Scientist: The target is a bacterial VRR-NUC domain-containing protein. The site pairs greasy helical side chains with a strand whose backbone needs hydrogen bonds, all bordered by charges. How can one minibinder satisfy that mixture?

Target sequence: MTQEAFFHDWLVSHLQVRLARDYKEIKANIGEDRKHEFNKHYPDLILANQGMVLAIMEVETEESTTAEQAGRWKELAGLGAKLILMVPNHTRPKVMDLVLQAGLAGKVGVGSYEITIKM

Starting binder: QKEKKKKMKILMRILGLSSSGEYYVKLKFSFDDDDDDDDYEDYVRVKITGEEFLFILLFLLKFQ

The predicted pose of the binder on its target:
């Protein structure tokens, strides 16, 4: 497992815990185990209440905030649930540019994360 | 695979990290809605193993 894959999945697992106060049904696709399908895709997180999917969420790293990945955002944004991108805080300007270039302005939510190591 | 695992154990020893130790990082999620108020700032101290701490540290240093 690469360091990025570990970091990504670690973020997804903790984000799932954080979102439990906002959504009563959360399904996470971590690792190579693609258990939870939404409209033929496997978003990192599927956020639901009472059997209704309200949002899907994709967690990006600095390495994955790319124009190629924005193609995937465009696919996910068309699935009928709100797409929320969770990105490194310092990449928000770059991500907003990618969102605009993909024609997704006003169609996706953008949240962010920040990790602080105190040594 | 074996070589990477050996390097990980050596690096953990040099940095004074232990598999049985308790390590913490601060993790903050920000959910920027289009509401009228600022989002609530929320820090979580996440307990991790020494190996997880090393992976996170090495990954974050890669993007300095």
């Amino acid at each position: 497992m690469t360091q990025e894959a570990f970091f990504h999945d670690w973020l997804v697992s903790h984000l799932q815990v954080r979102l439990a106060r906002d959504y009563k049904e959360i399904k996470a696709n971590i690792g190579e185990d693609r258990k939870h399908e939404f409209n033929k895709h496997y978003p990192d997180l599927i956020l639901a209440n009472q059997g209704m999917v309200l949002a899907i969420m994709e967690v990006e790293t600095e390495e994955s905030t790319t124009a190629e990945q924005a193609g995937r955002w465009k696919e996910l944004a068309g699935l009928g649930a709100k797409l929320i991108l969770m990105v490194p805080n310092h990449t928000r300007p770059k991500v907003m540019d990618l969102v605009l270039q993909a024609g997704l302005a006003g169609k996706v939510g953008v949240g962010s994360y920040e990790i602080t190591i105190k040594m | 695979q074996k070589e990477k695992k050996k390097k990980m154990k050596i690096l953990m020893r040099i940095l004074g990290l232990s598999s049985s130790g308790e390590y913490y990082v601060k993790l903050k999620f920000s959910f920027d809605d289009d509401d009228d108020d600022d989002d609530y700032e929320d820090y979580v101290r996440v307990k991790i193993t020494g190996e997880e701490f090393l992976f996170i540290l090495l990954f974050l240093l890669k993007f300095q």

Colleague: Initially, the binder's second strand pairs with the target's strand while its helix covers target Phe6, Phe7 and Trp10. Every structure and binding effect here is a model's prediction, not an experimental finding.

Scientist: What does K26N/F29L/F59T do to the starting binder?

Colleague: Predicted affinity holds about level, so the start remains the current lead. Binder Asn26 keeps the backbone bond to target Thr116, which needs no particular side chain. The smaller Leu29 and Thr59 cover less than the phenylalanines, with no evident net cost.

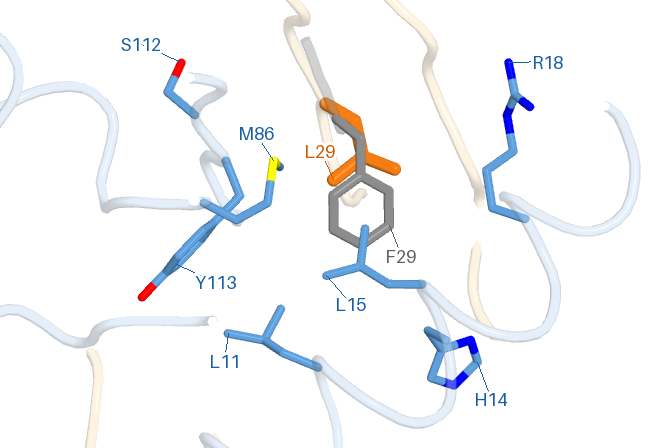
F29L near target Leu15 and Tyr113, with the old side chain gray, the new one orange and target residues blue. Dashes in these pictures mark polar contacts in a single prediction; the text counts only contacts that most of the models share.

Scientist: And F29L/V46A?

Colleague: Predicted affinity falls. Binder Leu29 gives up target His14 and Met86, and Ala46 hardly reaches target Trp10 and His14, which valine covered. Since F29L was tolerated before, I suspect the alanine or the combination.

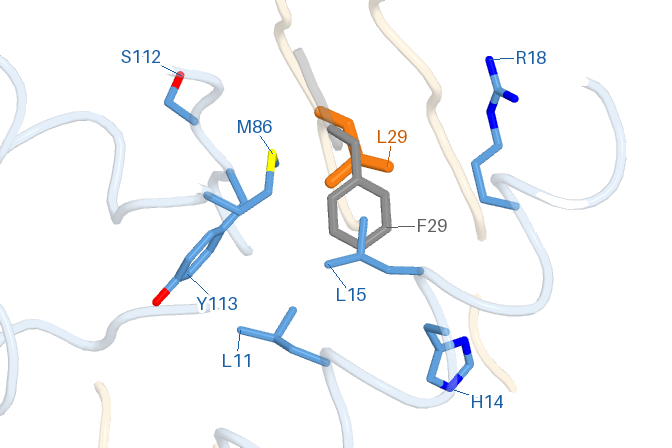
F29L beside target His14, Leu15, Arg18 and Tyr113.

Scientist: How about F29H/F63R?

Colleague: There is a large decrease in predicted affinity, and no reliable pose emerges. Binder Phe29 lay against target Leu15, Met86 and Tyr113, where polar histidine may fit poorly, but replacing Phe63 in the helix could also matter.

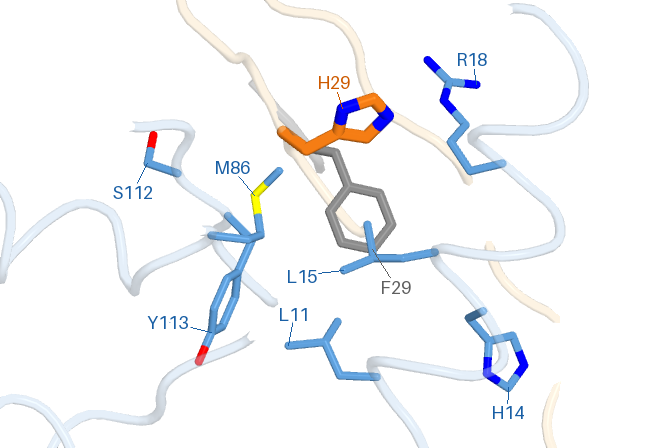
F29H with target Leu15, Met86 and Tyr113.

Scientist: What about S30T/F31S, on the second strand?

Colleague: Predicted affinity decreases, and the placement becomes uncertain. Binder Ser30 bonded to target Ser112 through its backbone, while Phe31 covered target Leu15, Arg18, Leu19 and Met86. Losing that ring is a plausible cause.

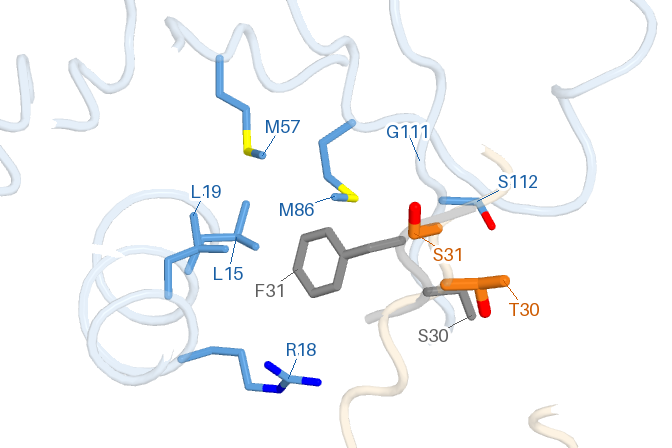
S30T/F31S near target Leu15, Leu19, Met86 and Ser112.

Scientist: In the helix, what does F55R/F59V do?

Colleague: Predicted affinity rises, making this mutant the current lead. Binder Phe55 touched only target Phe6; arginine keeps that contact and hydrogen-bonds to target Gln3 and the Met1 backbone, suiting this polar edge. Val59 retains target Gln3 and Phe7, and binder Phe63 now reaches target Phe7, Pro88 and His90. Either change could be responsible.

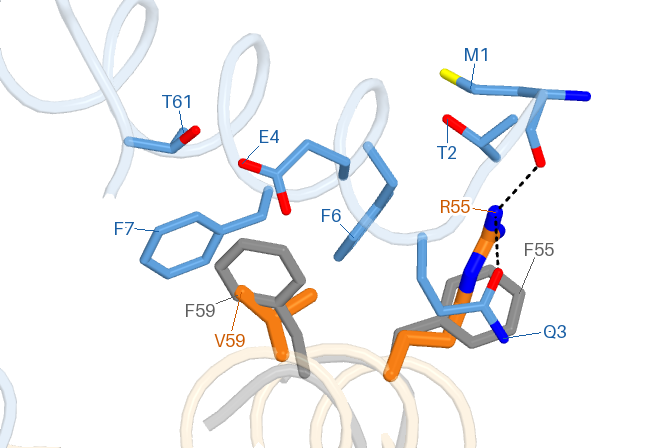
F55R/F59V beside target Met1, Gln3, Phe6 and Phe7.

Scientist: Starting from there, K26N/V44Y?

Colleague: Predicted affinity hardly moves, and the current lead stays. Binder Asn26 removes a positive charge near target Lys118, and Tyr44 reaches target Arg18, which valine did not. Binder Phe29 and Phe31 lose contacts, perhaps offsetting that.

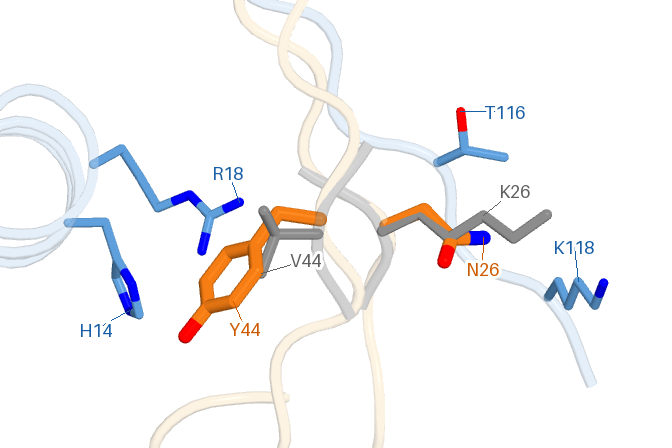
K26N/V44Y with target Arg18, Thr116 and Lys118.

Scientist: What happens with L15R/L17M, on the first strand?

Colleague: It lowers predicted affinity. Neither leucine had a lasting target contact. Binder Met17 picks up target Met119, but binder Phe53 loses it, and Phe63 leaves target Phe7 and Pro88, so the harm may be indirect.

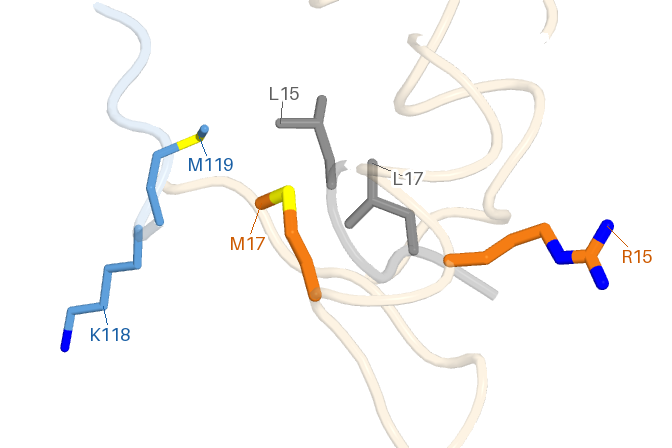
L15R/L17M near target Lys118 and Met119, with the old binder overlaid on the new pose.

Scientist: And F31I/V59L?

Colleague: Predicted affinity falls. Binder Ile31 keeps target Leu19 and Met86 but loses Leu15 and Arg18. Leu59 loses target Gln3, and three other helix residues leave target Phe7. Staying hydrophobic seems insufficient when the shape differs.

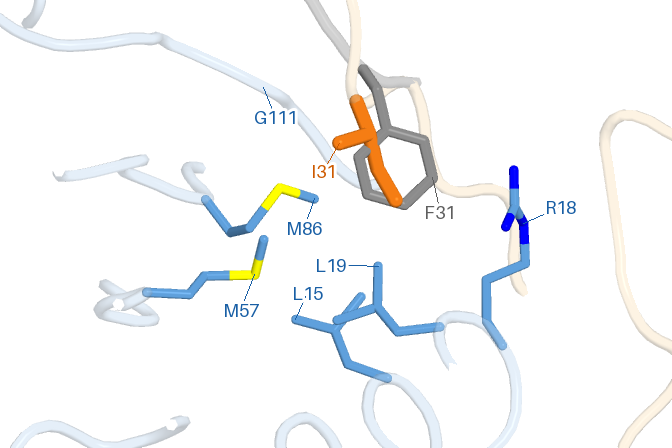
F31I among target Leu15, Arg18, Leu19 and Met86.

Scientist: What comes of R13I/K26N/D42E?

Colleague: Predicted affinity increases, and this becomes the current lead. The pose shifts, with the binder's first strand replacing its second along the target's strand. Where Arg13 had no stable contact, Ile13 nestles against target Phe7, Trp10, Leu11, Tyr113 and Ile115, and its backbone bonds to target Glu114 and Thr116. Binder Asn26 disengages, while Glu42, longer than aspartate, forms salt bridges with target Arg18 and Arg21. Isoleucine plausibly suits that greasy groove, though no mutant isolates it.

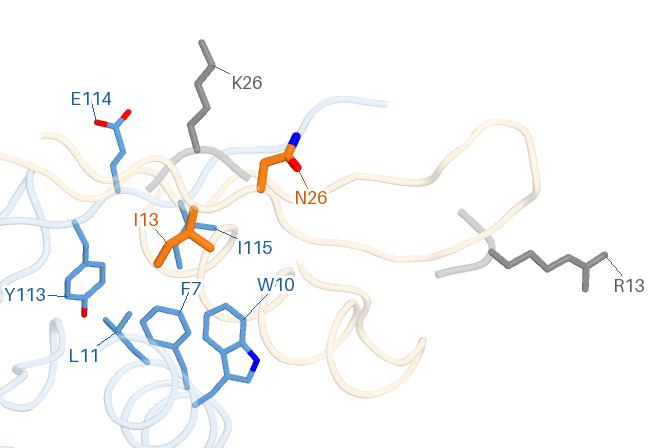
R13I/K26N with target Phe7, Trp10, Tyr113 and Ile115, the old binder overlaid on the new pose.

Scientist: What does K2M/L60Q do on that background?

Colleague: Predicted affinity is essentially unchanged, so neither change is kept. Binder position 2 stays off the target. Gln60 retains target Ile115 but drops Thr116 and Ile117, while binder Leu57 picks up target Ile117, possibly compensating.

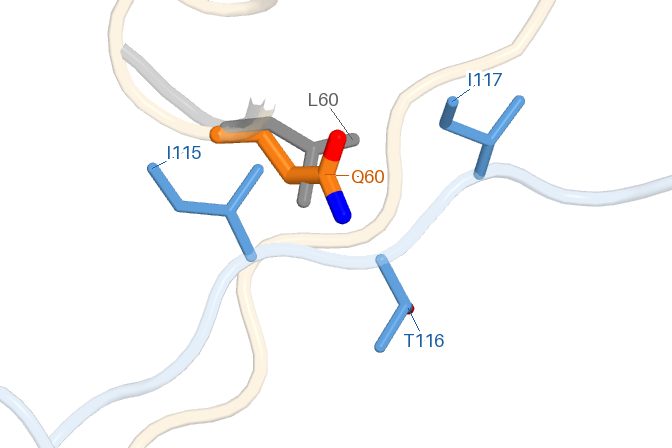
L60Q beside target Ile115, Thr116 and Ile117.

Scientist: How does I10V/F29L/K62Q fare?

Colleague: Predicted affinity falls sharply. Binder Val10 loses isoleucine's faint contacts, Leu29 trades target Arg18 for Leu15 and Tyr113, and Gln62 loses the salt bridge to target Glu63. The pose moves, taking binder Ile13 off target Phe7, which suggests a disturbed first strand.

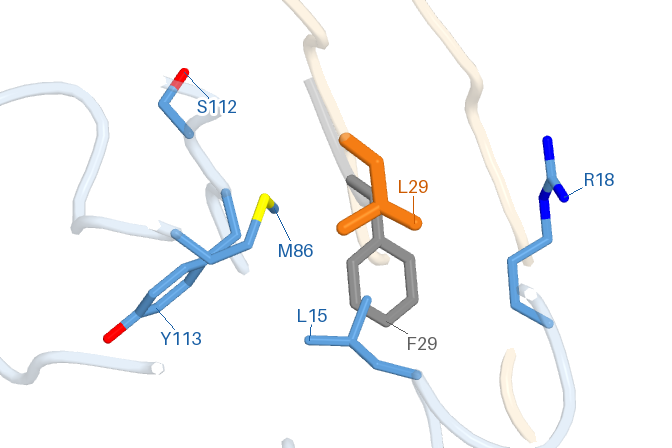
F29L near target Leu15, Arg18 and Tyr113, with the old binder overlaid on the new pose.

Scientist: And G16D/L27M/V46A?

Colleague: The decrease in predicted affinity is large. Binder Asp16 loses glycine's slight touch on target Lys118, and Ala46 only grazes target His14. Met27 adds target Trp10 and Ile115, but within a shifted pose where the second strand pairs again, apparently a poorer arrangement.

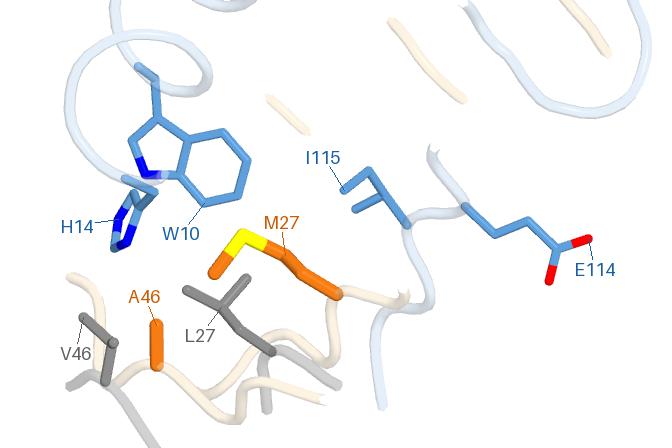
L27M/V46A with target Trp10, His14 and Ile115.

Scientist: What about E52Q/I56F, in the helix?

Colleague: Predicted affinity drops steeply. Binder Gln52 touches target Phe6 as glutamate did. Phe56 keeps target Phe7 and Trp10 but swaps Ile115 for Phe6. The ring may crowd the groove, since the pose shifts and first-strand contacts disappear.

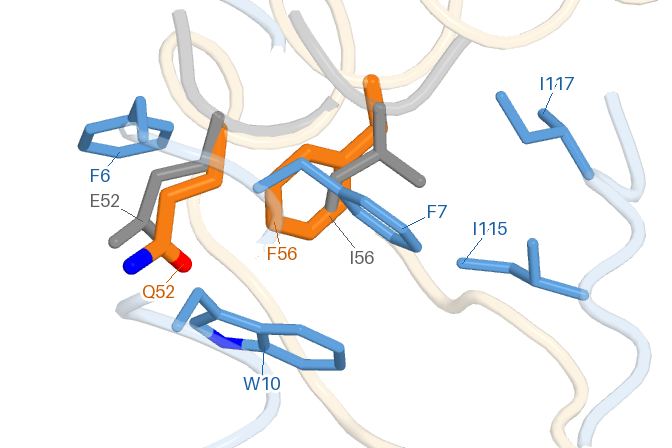
E52Q/I56F beside target Phe6, Phe7, Trp10 and Ile115.

Scientist: What is the effect of K9N/I13T/I14E?

Colleague: Predicted affinity decreases greatly, with no trustworthy pose. Binder Lys9 bonded to target Ser112 through its backbone, and Ile14 only brushed the target. Ile13 filled the groove, so smaller, polar threonine there is my main suspect.

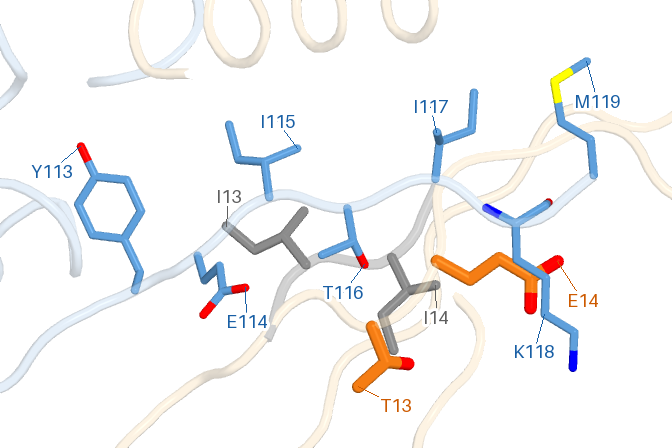
I13T/I14E along target Tyr113 to Lys118, with the mutant overlaid on the earlier pose.

Scientist: And L15V/E42S/L57S?

Colleague: This brings a large fall in predicted affinity. Binder Leu15 lay against target Ile117 and bonded to the backbone of target Thr116 and Lys118; in the shifted pose, valine does neither. Ser42 hydrogen-bonds to target Arg18 but forfeits both salt bridges. Position 57 skims target Ile117 either way.

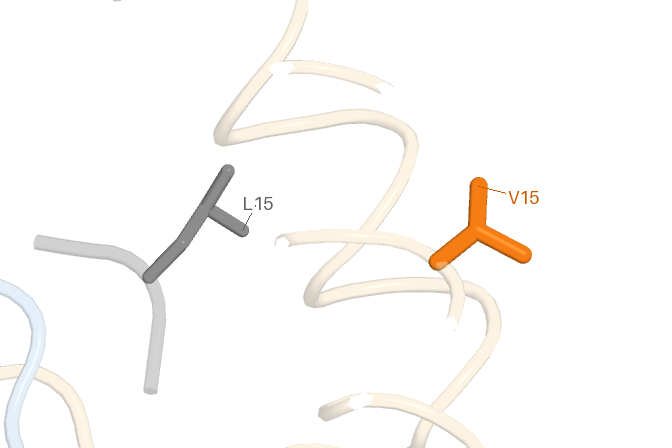
L15V, with the old binder overlaid on the new pose and no target residue close enough to draw.

Scientist: Where does I14H/F31D land?

Colleague: Far below the current lead in predicted affinity. Binder His14 gains a hydrogen bond to target Thr116, but Asp31 loses the ring's contact with target Arg18 and forms no salt bridge. Binder Met8 also leaves target Leu15 and Met86, and these losses may outweigh the new bond.

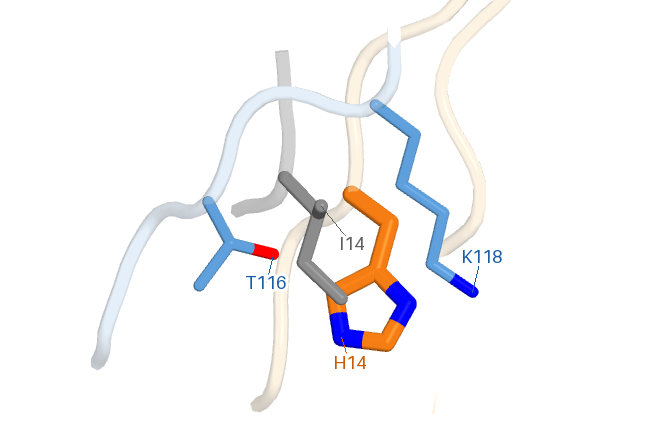
I14H beside target Thr116 and Lys118.

Scientist: What about L27P/V44L/L58Q?

Colleague: Predicted affinity falls a long way, and no dependable pose remains. Binder Leu27 touched target His14, Val44 grazed target Arg21, and Leu58 met target Gln3. Proline lacks a backbone NH and may disrupt the binder's own sheet.

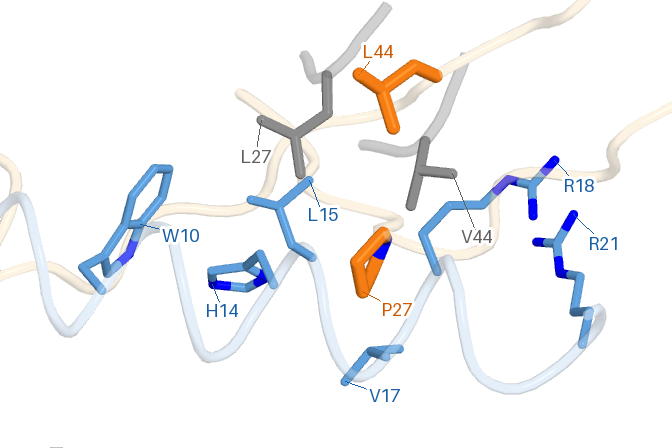
L27P/V44L near target His14 and Arg21, with the mutant overlaid on the earlier pose.

Scientist: How does I10L/L15K compare?

Colleague: Predicted affinity decreases markedly. The pose shifts, and neither new side chain holds the target. Charged lysine probably suits target Ile117 less than leucine did, although the change at binder position 10 could contribute.

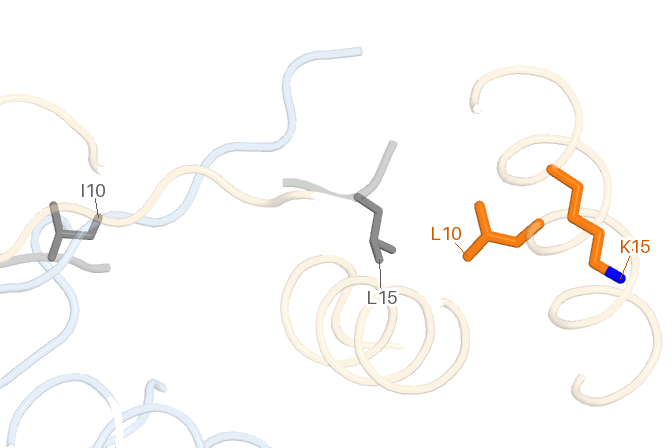
I10L/L15K, with the old binder overlaid on the new pose and no target residue within drawing range.

Scientist: And K9R/L60Q/F63M?

Colleague: Predicted affinity rises, and this mutant becomes the current lead. Binder Arg9 keeps the backbone pairing with target Ser112 and adds another hydrogen bond there. Gln60 again retains only target Ile115. Flexible Met63 keeps target Pro88, His90 and Tyr113, releasing Glu62 and Ile115, while binder Leu15 gains target Ile115. L60Q was in a neutral mutant earlier, which hints at the other changes or the combination.

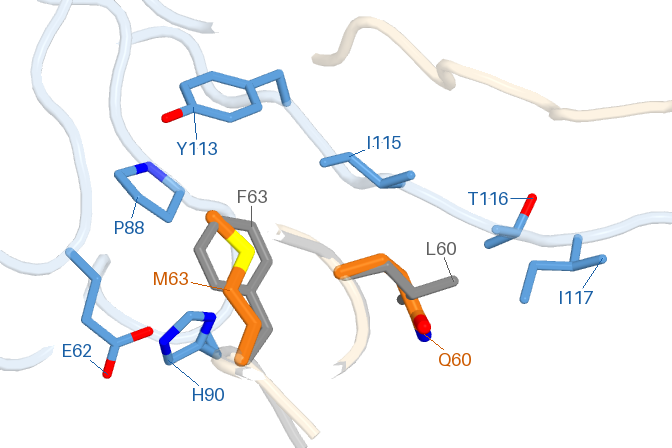
L60Q/F63M with target Pro88, His90, Tyr113 and Ile115.

Scientist: Which design is best overall?

Colleague: That one, combining F55R/F59V, R13I/K26N/D42E and K9R/L60Q/F63M. Its predicted affinity is far above the start's, and its modelled interface is confident.

Final binder: QKEKKKKMRILMIILGLSSSGEYYVNLKFSFDDDDDDDDYEEYVRVKITGEEFLRILLVQLKMQ

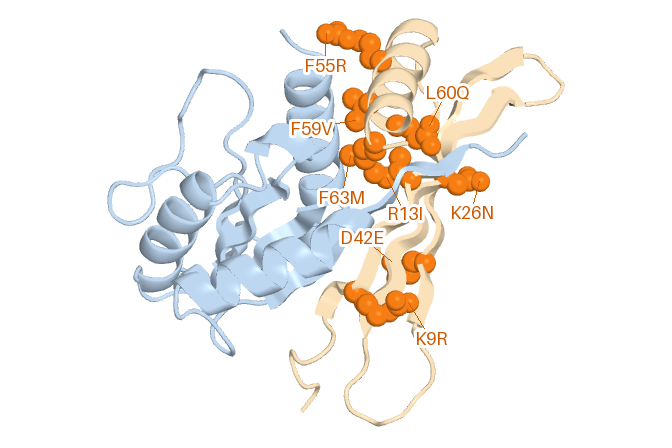
The final complex, with the target pale blue, the binder pale orange and side chains differing from the start as orange spheres.

Scientist: So what does this target want?

Colleague: The predictions favor a binder strand, here positions 9 to 15, paired with the target backbone from Ser112 to Lys118. It carries hydrophobic side chains: Met8 against target Leu15 and Met86, Ile13 against target Phe7, Trp10, Tyr113 and Ile115, and Leu15 against target Ile117. In the binder's helix, they favor compact, branched Ile56 and Val59 over target Phe7, with Met63 by target Pro88. Binder Leu27 and Val46 cover target His14, and Phe29 and Phe31 meet target Arg18. At the rim, long charged side chains fit: binder Arg55 by target Gln3, and Glu42 by target Arg18 and Arg21.

Because the changes came in groups, the warnings are inferences. The predictions disfavor polar residues at binder positions 13, 15 and 31, alanine at 46, an aromatic ring at 56, and proline in the sheet.